# Mutational analysis of a minibinder designed against soybean stem 31 kDa glycoprotein

The target was the stem 31 kDa glycoprotein of soybean (Glycine max), possibly represented by a single domain. Its binding site spanned helix, strand and loop segments and mixed hydrophobic with polar side chains.

Target sequence: ERSSEVKCASFRLAVEAHNIRAFKTIPEECVEPTKDYINGEQFRSDSKTVNQQAFFYASEREVHHNDIFIFGIDNTVLSNIPYYEKHGYGVEEFNETLYDEWVNKGDAPALPETLKNYNKLLSLGFKIVFLSGRYLDKMAVTEANLKKAGFHTWEQLILKDPHLITPNALSYKSAMRENLLRQGYRIVGIIGDQWSDLLGDHRGESRTFKLPNPMYYIE

Starting minibinder, 89 residues: SEVVDRLLDAALKAKNAEEADERIDEIAEEEGLDEDEDGEDAEEKIEKLKEFVKDLRKFAKKAGPVPLDQMPSYVSNLKNFLYYIFILN

Folding the sequences together gives this model.
């Protein structure tokens, strides 16, 4: 019989390797191990490693006009950990009303390793696109939150029209990347916490980078 | 594309939703966008665009004064929607 620490470390690994998919909640026995991971050194180190690899990849390339890196927002650049710590770190089924109230506060802090990478990518001459499943009516609060968190500029901030019907987030993200390619951008890298950010068509010849998030899954 | 730029300019410079609708209809007729393609209803695409512009103006109003062309992220999202509805589909 495995301890909860061992079982939940396996769960976390399987989530990040995309072997566990489409879960609605984390196992109840994993609340405390997930809390410890999220609040401990390991999460910060995992985030740092991914961001550093994105920067190393970027630094080895010649920067061209209209070269972009695409970032997600929620748990990619803005931390929703303050929300999730009040909701069992993923053990509670998603509550859109309560989550919407959190988003509307505009108080999400930066994920610090992402902010460092964002600044380094800008210094290399890359343009940044934020691509999110947040709805379009959150534009003002999202811009304010991004700027307050230290993300002061972007090439585009793309939010989702609620009347745009796609089967899932993967399809939505793919469609928006196609739009960017048709506008003449070259997608050099894609950084996200969800596999829906990184899979699908119209990625160009980009490299993808998966940030850790074992608390929820978006299809 | 020239069609996307025309529609973007028309929507951004309209003083209200009614004027935006009128300008969109005019451009759609001039550019042949009111003709069905690939089994998709052209009139439905135009109505989706009008609805999007209406929502965008509503959301931008909550953020600050009009006009839209002074709010870059709203401009970008309208541009992306135009590419989505008319150039991709």
């Amino acid at each position: 019989e495995r301890s909860s620490e061992v079982k939940c470390a396996s769960f976390r690994l399987a989530v990040e390797a995309h072997n566990i998919r489409a879960f609605k909640t984390i196992p109840e026995e994993c609340v405390e191990p997930t809390k410890d991971y999220i609040n401990g050194e390991q999460f910060r180190s995992d985030s740092k490693t991914v961001n550093q690899q994105a920067f190393f990849y970027a630094s080895e390339r010649e920067v061209h006009h209209n070269d972009i890196f695409i970032f997600g927002i929620d748990n990619t650049v803005l931390s929703n950990i303050p929300y999730y710590e009040k909701h069992g770190y993923g053990v509670e089924e998603f509550n859109e009303t309560l989550y919407d109230e959190w988003v509307n506060k505009g108080d999400a802090p930066a994920l610090p390793e992402t902010l460092k990478n964002y600044n380094k990518l800008l210094s290399l001459g890359f343009k940044i696109v934020f691509l999110s499943g947040r709805y379009l009516d959150k534009m003002a609060v999202t811009e304010a939150n991004l700027k307050k968190a230290g993300f002061h500029t972007w090439e585009q901030l793309i939010l989702k029209d609620p009347h745009l019907i796609t089967p899932n987030a993967l399809s939505y993200k793919s469609a928006m990347r196609e739009n960017l390619l048709r506008q003449g951008y070259r997608i050099v890298g894609i950084i996200g916490d969800q596999w829906s950010d990184l899979l699908g068509d119209h990625r160009g010849e980009s490299r993808t980078f998966k940030l850790p998030n074992p608390m929820y899954y978006i299809e | 594309s020239e069609v996307v730029d025309r529609l973007l300019d028309a929507a951004l410079k309209a003083k209200n939703a009614e004027e935006a609708d009128e300008r969109i209809d005019e451009i759609a007729e001039e550019e042949g966008l009111d003709e069905d393609e690939d089994g998709e209803d052209a009139e439905e695409k135009i109505e989706k665009l009008k609805e999007f512009v209406k929502d965008l103006r509503k959301f931008a109003k909550k953020a600050g004064p009009v006009p839209l062309d002074q709010m870059p992220s709203y401009v970008s999202n309208l541009k992306n929607f135009l590419y989505y509805i008319f150039i991709l589909n």

Helix 3 of the binder faced the target loop residues L136, D137, D161 and H163, while helix 4 ran from target M139 and W154 to N179, R182 and Q183. Each variant was compared with the parent sequence, meaning the best design at that point. All structures and effects on binding were computed, and none was tested experimentally.

## 1. N77S

N77S, in helix 4, was predicted to be harmless, with no clear benefit. The asparagine had rested against target L136 and hydrogen-bonded to the backbone of L157 and L159, whereas the shorter serine only grazed L136, M139 and L157. Those backbone bonds therefore appeared dispensable. The parent sequence was kept.

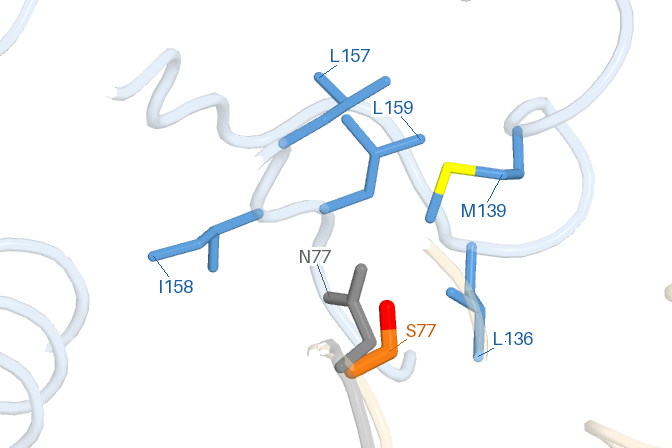
N77S near target L136, L157 and L159, with the old side chain in gray, the new one in orange and target residues in blue. Only one of the repeated predictions is pictured each time, with dashes for its possible hydrogen bonds; the text counts only contacts that most of the models share.

## 2. F59W, S76H, N77H and Y84A

Combining F59W in helix 3 with S76H, N77H and Y84A in helix 4 made predicted affinity fall sharply. The original residues had contacted target L136, D137, Q156, L164 and A175, among others, and the variant could not be placed reliably. Added bulk at three positions and a missing ring at the fourth were plausible causes, but could not be separated.

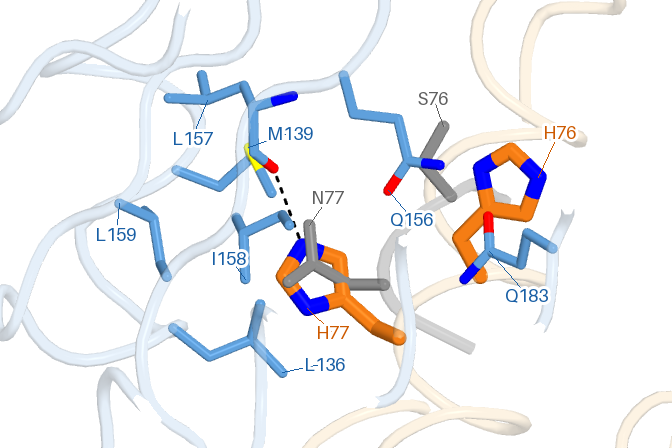
N77H and S76H beside target L136, Q156, L157 and L159.

## 3. N80Q

The helix 4 mutation N80Q was far inferior by the score. Binder N80 had hydrogen-bonded to target N179 and Q183, with a further bond from its backbone to N179. Glutamine retained the amide but gave no dependable binding geometry, suggesting that one extra methylene put this group out of register with its partners.

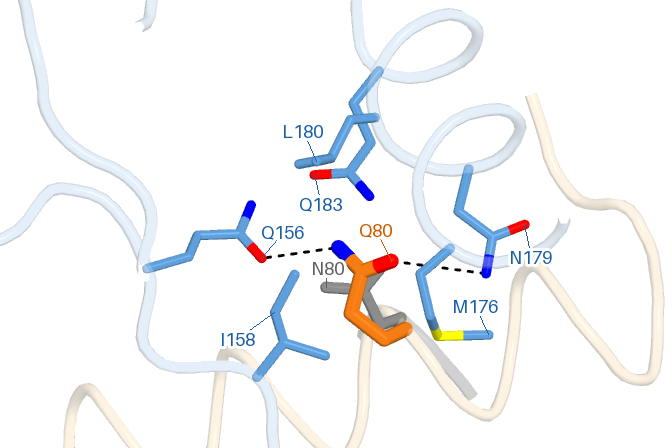
N80Q among target Q156, I158, N179 and Q183.

## 4. S73D

S73D, in helix 4, was predicted to be helpful. Serine had touched target M139 and hydrogen-bonded to E143 and W154. Aspartate kept the bond to W154 and lay against M139, E143, W154 and L157. This broader fit may have outweighed both the nearby negative charge of E143 and the loss of some contacts with target N179 and R182. D73 was carried forward.

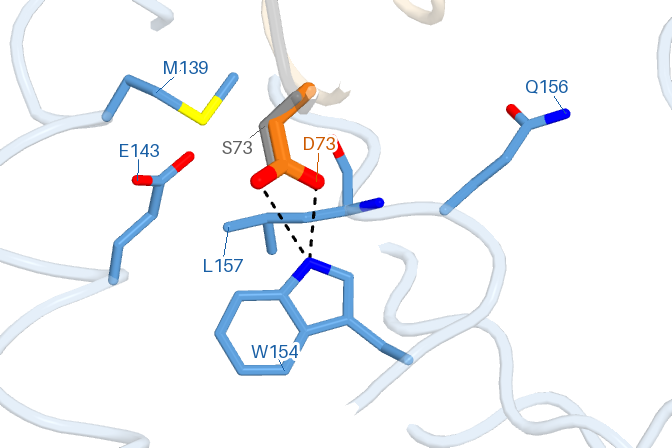
S73D with target M139, E143, W154 and L157.

## 5. F59Q, D73G, N80Q and Y83F

Together, F59Q, D73G, N80Q and Y83F were predicted to be very harmful. In the parent sequence, F59 had covered target L136 and D137, D73 had bonded to W154, and both N80 and Y83 had met Q183. No reliable complex emerged. N80Q had already been damaging alone and might have sufficed here, leaving the other mutations unresolved.

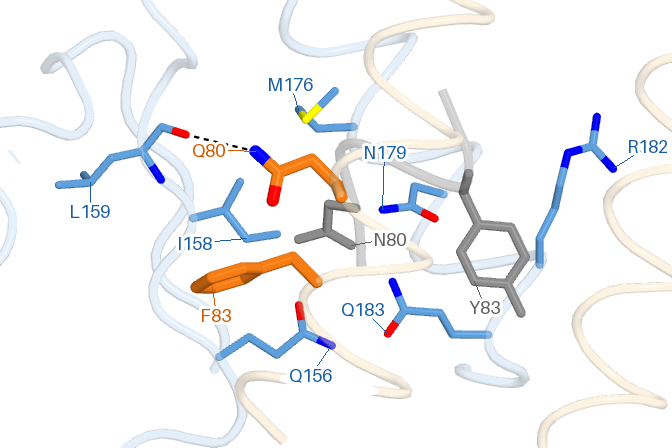
N80Q and Y83F near target Q156, N179, R182 and Q183.

## 6. N80Y

With N80Y, predicted affinity fell steeply. The parent asparagine had formed side-chain hydrogen bonds to target Q156 and Q183 and a backbone bond to N179, while the tyrosine variant had no well-defined position on the target. Taken with N80Q, this implied that the polar site suited a short amide and had little room for larger groups.

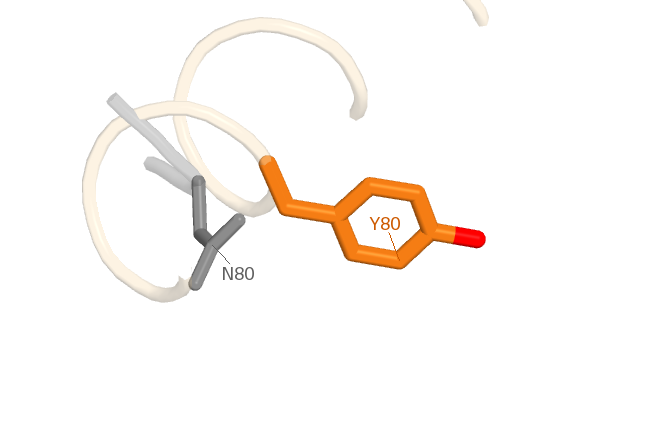
N80Y, with the old binder superimposed on the new pose and no target residue close enough to draw.

## 7. Y84V

The variant carrying Y84V in helix 4 was inferior by the score. Tyrosine had packed against target L164 and A175, but valine made only glancing contact with L164, M176 and N179. Binder K79 and Y83 also lost contact with target Q183, as did binder E51 with target H163. The short, branched side chain probably could not span the surface covered by the ring.

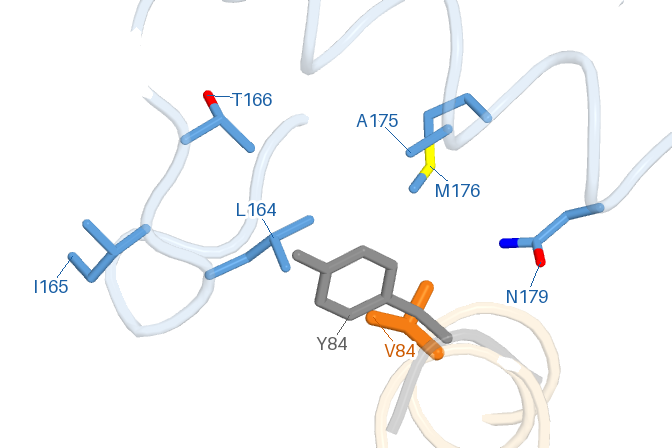
Y84V beside target L164, A175, M176 and N179.

## 8. K48Q, F52K, K62V and Y84L

K48Q, F52K and K62V in helix 3, joined by Y84L in helix 4, produced a large fall in predicted affinity. K48 had only brushed target H163, and K62 had lacked a steady partner. By contrast, F52 had lain against target L136 and D161, and Y84 against L164 and A175. The variant's placement was uncertain. Removing both rings was a reasonable explanation, although no mutation was isolated.

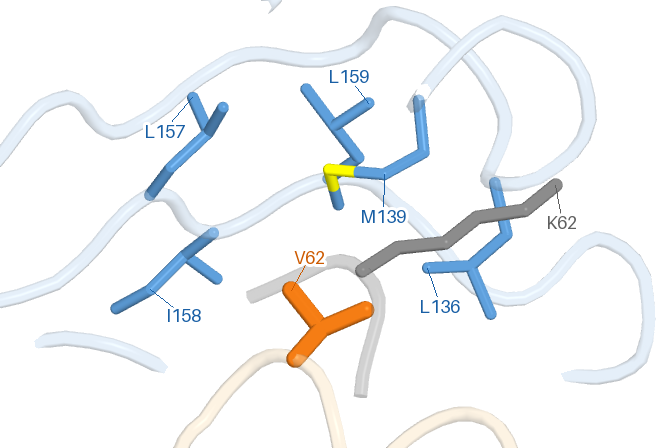
K62V with target L136, M139 and L157 to L159, with the old binder overlaid on the new pose.

## 9. F59Y

F59Y, in helix 3, raised predicted affinity. Both rings lay against target L136 and D137, so the contacts did not explain the gain. A hydroxyl might suit the polar surroundings of D137 while the ring still covers L136, but no new hydrogen bond was seen. Y59 joined D73 in the parent sequence.

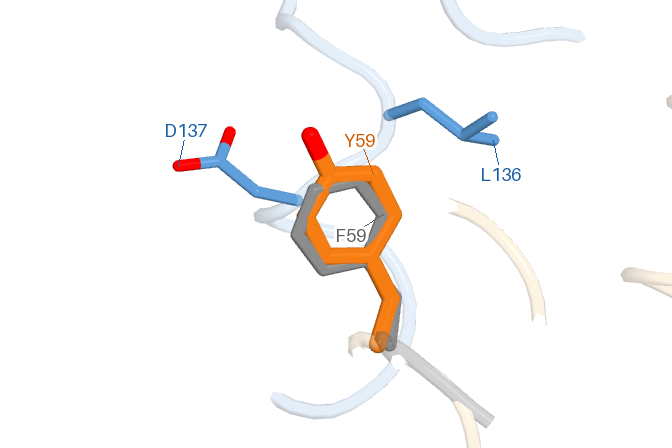
F59Y next to target L136 and D137.

## 10. Y59Q, D73G, N77Q and I87L

The combination of Y59Q, D73G, N77Q and I87L was markedly inferior by the score. It removed the ring over target L136 and the side chain bonded to W154, lengthened the amide facing the target backbone, and reshaped the residue against R182. Without a trustworthy model of the complex, the loss could not be assigned to any one mutation.

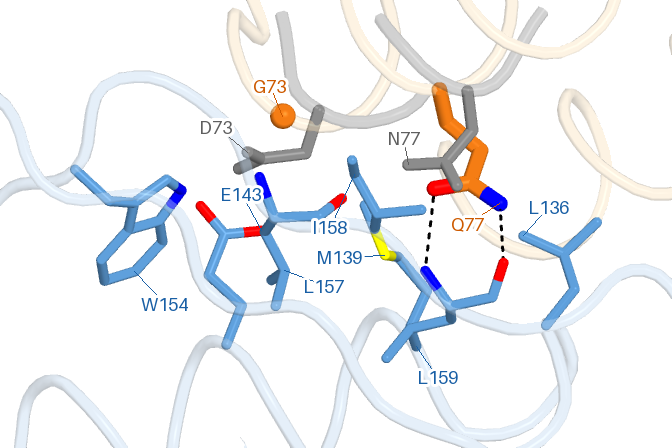
N77Q and D73G near target M139, E143, W154, L157 and L159.

## 11. A11V, E51D, D69S and I87V

As a group, A11V, E51D, D69S and I87V were predicted to be slightly helpful. Binder positions 11, in helix 1, and 69, in a loop, had no persistent target contact before or after. Shortening E51 in helix 3 removed its contact with target H163. In helix 4, V87 met target R182 as isoleucine had, and neighboring L88 gained contact with target A175. The small benefit had no identifiable single source, and all four mutations were carried forward.

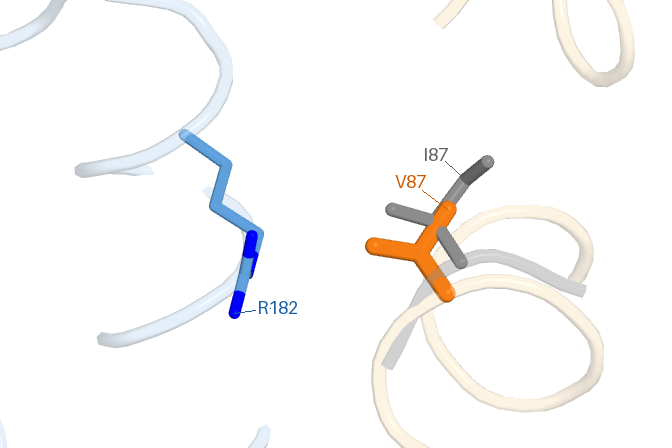
I87V alongside target R182.

## 12. P65Y

Predicted affinity fell substantially with the loop mutation P65Y. Proline had made no steady target contact, and tyrosine merely skimmed target E143. Elsewhere, binder M71 gained contact with target M139 and E143, while binder D73 lost its packing against E143 and W154. The rigid proline may have held the loop in a shape that supported D73. It was retained.

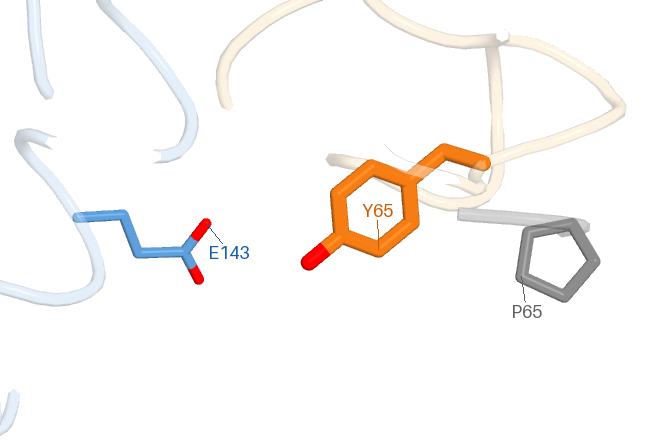
P65Y and target E143, with the old binder superimposed on the new pose.

## 13. D73M

D73M was predicted to be strongly harmful. Methionine still touched target M139, E143, W154 and L157 and removed the like-charge pairing with E143, but the hydrogen bond to W154 disappeared. Binder L56 and L88 also lost contact with target L136 and A175, respectively. Since both serine and aspartate had made the W154 bond, the position appeared to favor a compact polar partner over hydrophobic bulk.

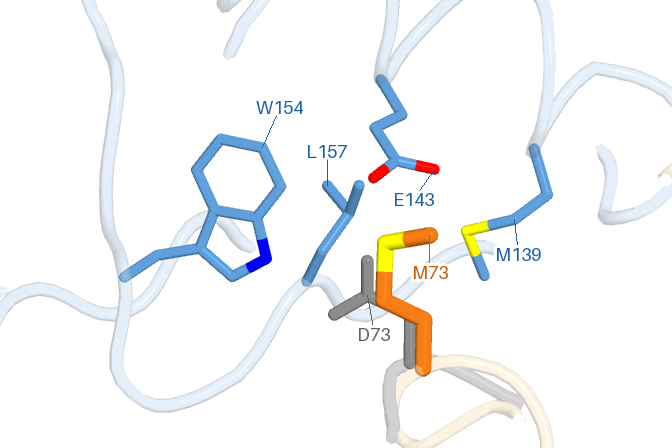
D73M among target M139, E143, W154 and L157.

## 14. Y59M

By the score, Y59M was inferior to the parent sequence. Methionine preserved the contacts with target L136 and D137, and binder D51 and D55 gained contact with target H163. However, binder L56 parted from target L136, and binder Y84 from target M176. A flat aromatic ring may have seated helix 3 better than a flexible chain did.

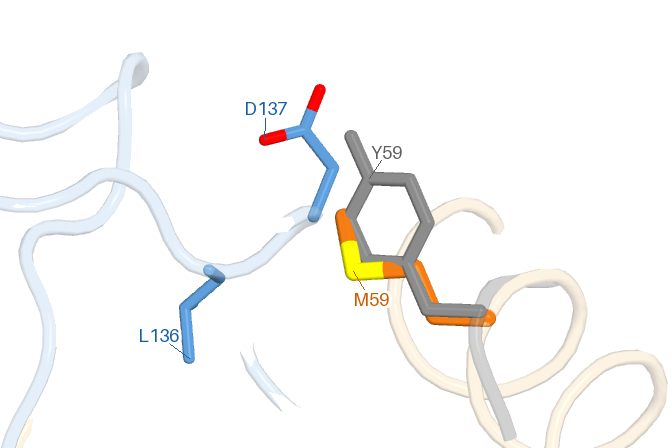
Y59M beside target L136 and D137.

## 15. D9E, A17D, V66E and M71N

D9E in helix 1, A17D in helix 2 and the loop mutations V66E and M71N were jointly predicted to be harmful. None of the original residues had engaged the target steadily, and only N71 approached it afterward, grazing target E143. Binder L56, Y84 and L88 nevertheless each lost some packing. Added negative charge or an altered loop could have acted indirectly, but the cause remained unclear.

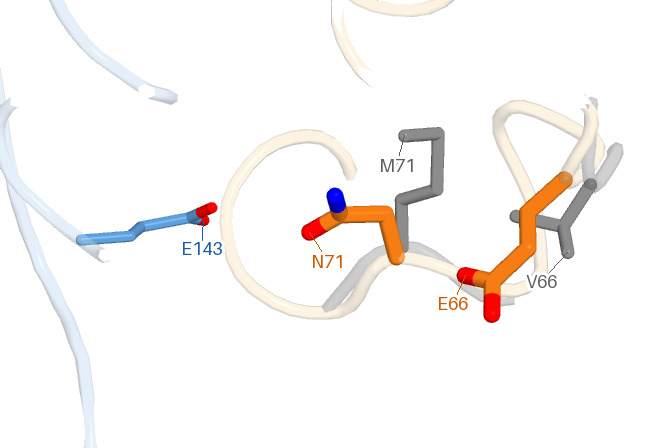
M71N and V66E with target E143.

## 16. L33F

L33F left predicted affinity essentially unchanged. Neither side chain at this loop position made lasting contact with the target. Binder Y84 lost contact with target M176, and binder L88 with target A175, at no evident cost, which cautioned against blaming those same losses in earlier variants. The mutation was not adopted.

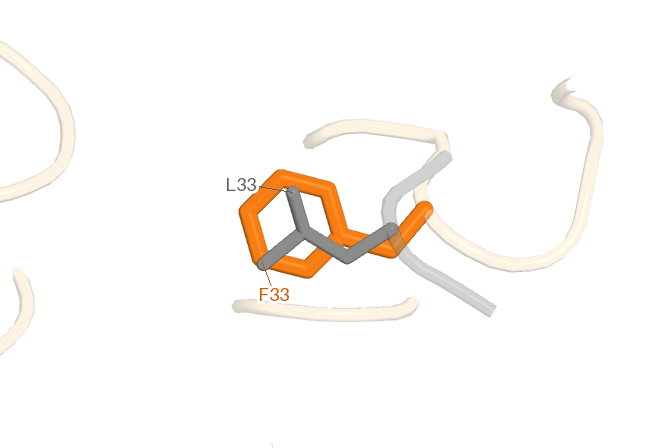
L33F, with no target residue near enough to be shown.

## Final design and interface preferences

The best design was variant 11, which carried A11V, E51D, F59Y, D69S, S73D and I87V. Its predicted affinity was far above that of the starting design, and its interface was modeled with confidence.

Final sequence: SEVVDRLLDAVLKAKNAEEADERIDEIAEEEGLDEDEDGEDAEEKIEKLKDFVKDLRKYAKKAGPVPLSQMPDYVSNLKNFLYYIFVLN

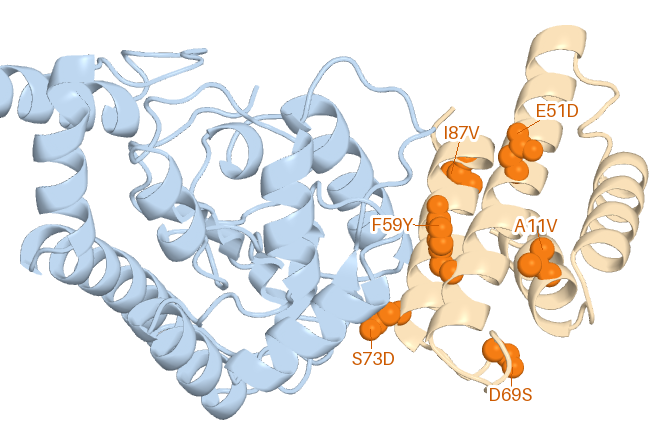
The final complex, with the target in pale blue, the binder in pale orange and side chains that differ from the start as orange spheres.

On binder helix 3, the predictions favored a hydrophobic cover over target L136, formed by F52, L56 and an aromatic residue at position 59, preferably tyrosine. On helix 4, they favored two short polar residues: aspartate at 73, bonded to target W154, and asparagine at 80, bonded to target Q156, N179 and Q183. Tyrosine at 84 supplied the reach to target L164, A175 and M176, while aliphatic residues at 87 and 88 lay along target R182. Binder position 77 accepted serine as well as asparagine.

The predictions argued against larger side chains at binder position 80, methionine at 59 or 73, and valine at 84. They also favored keeping proline over tyrosine at loop position 65, even though the proline made no steady contact with the target.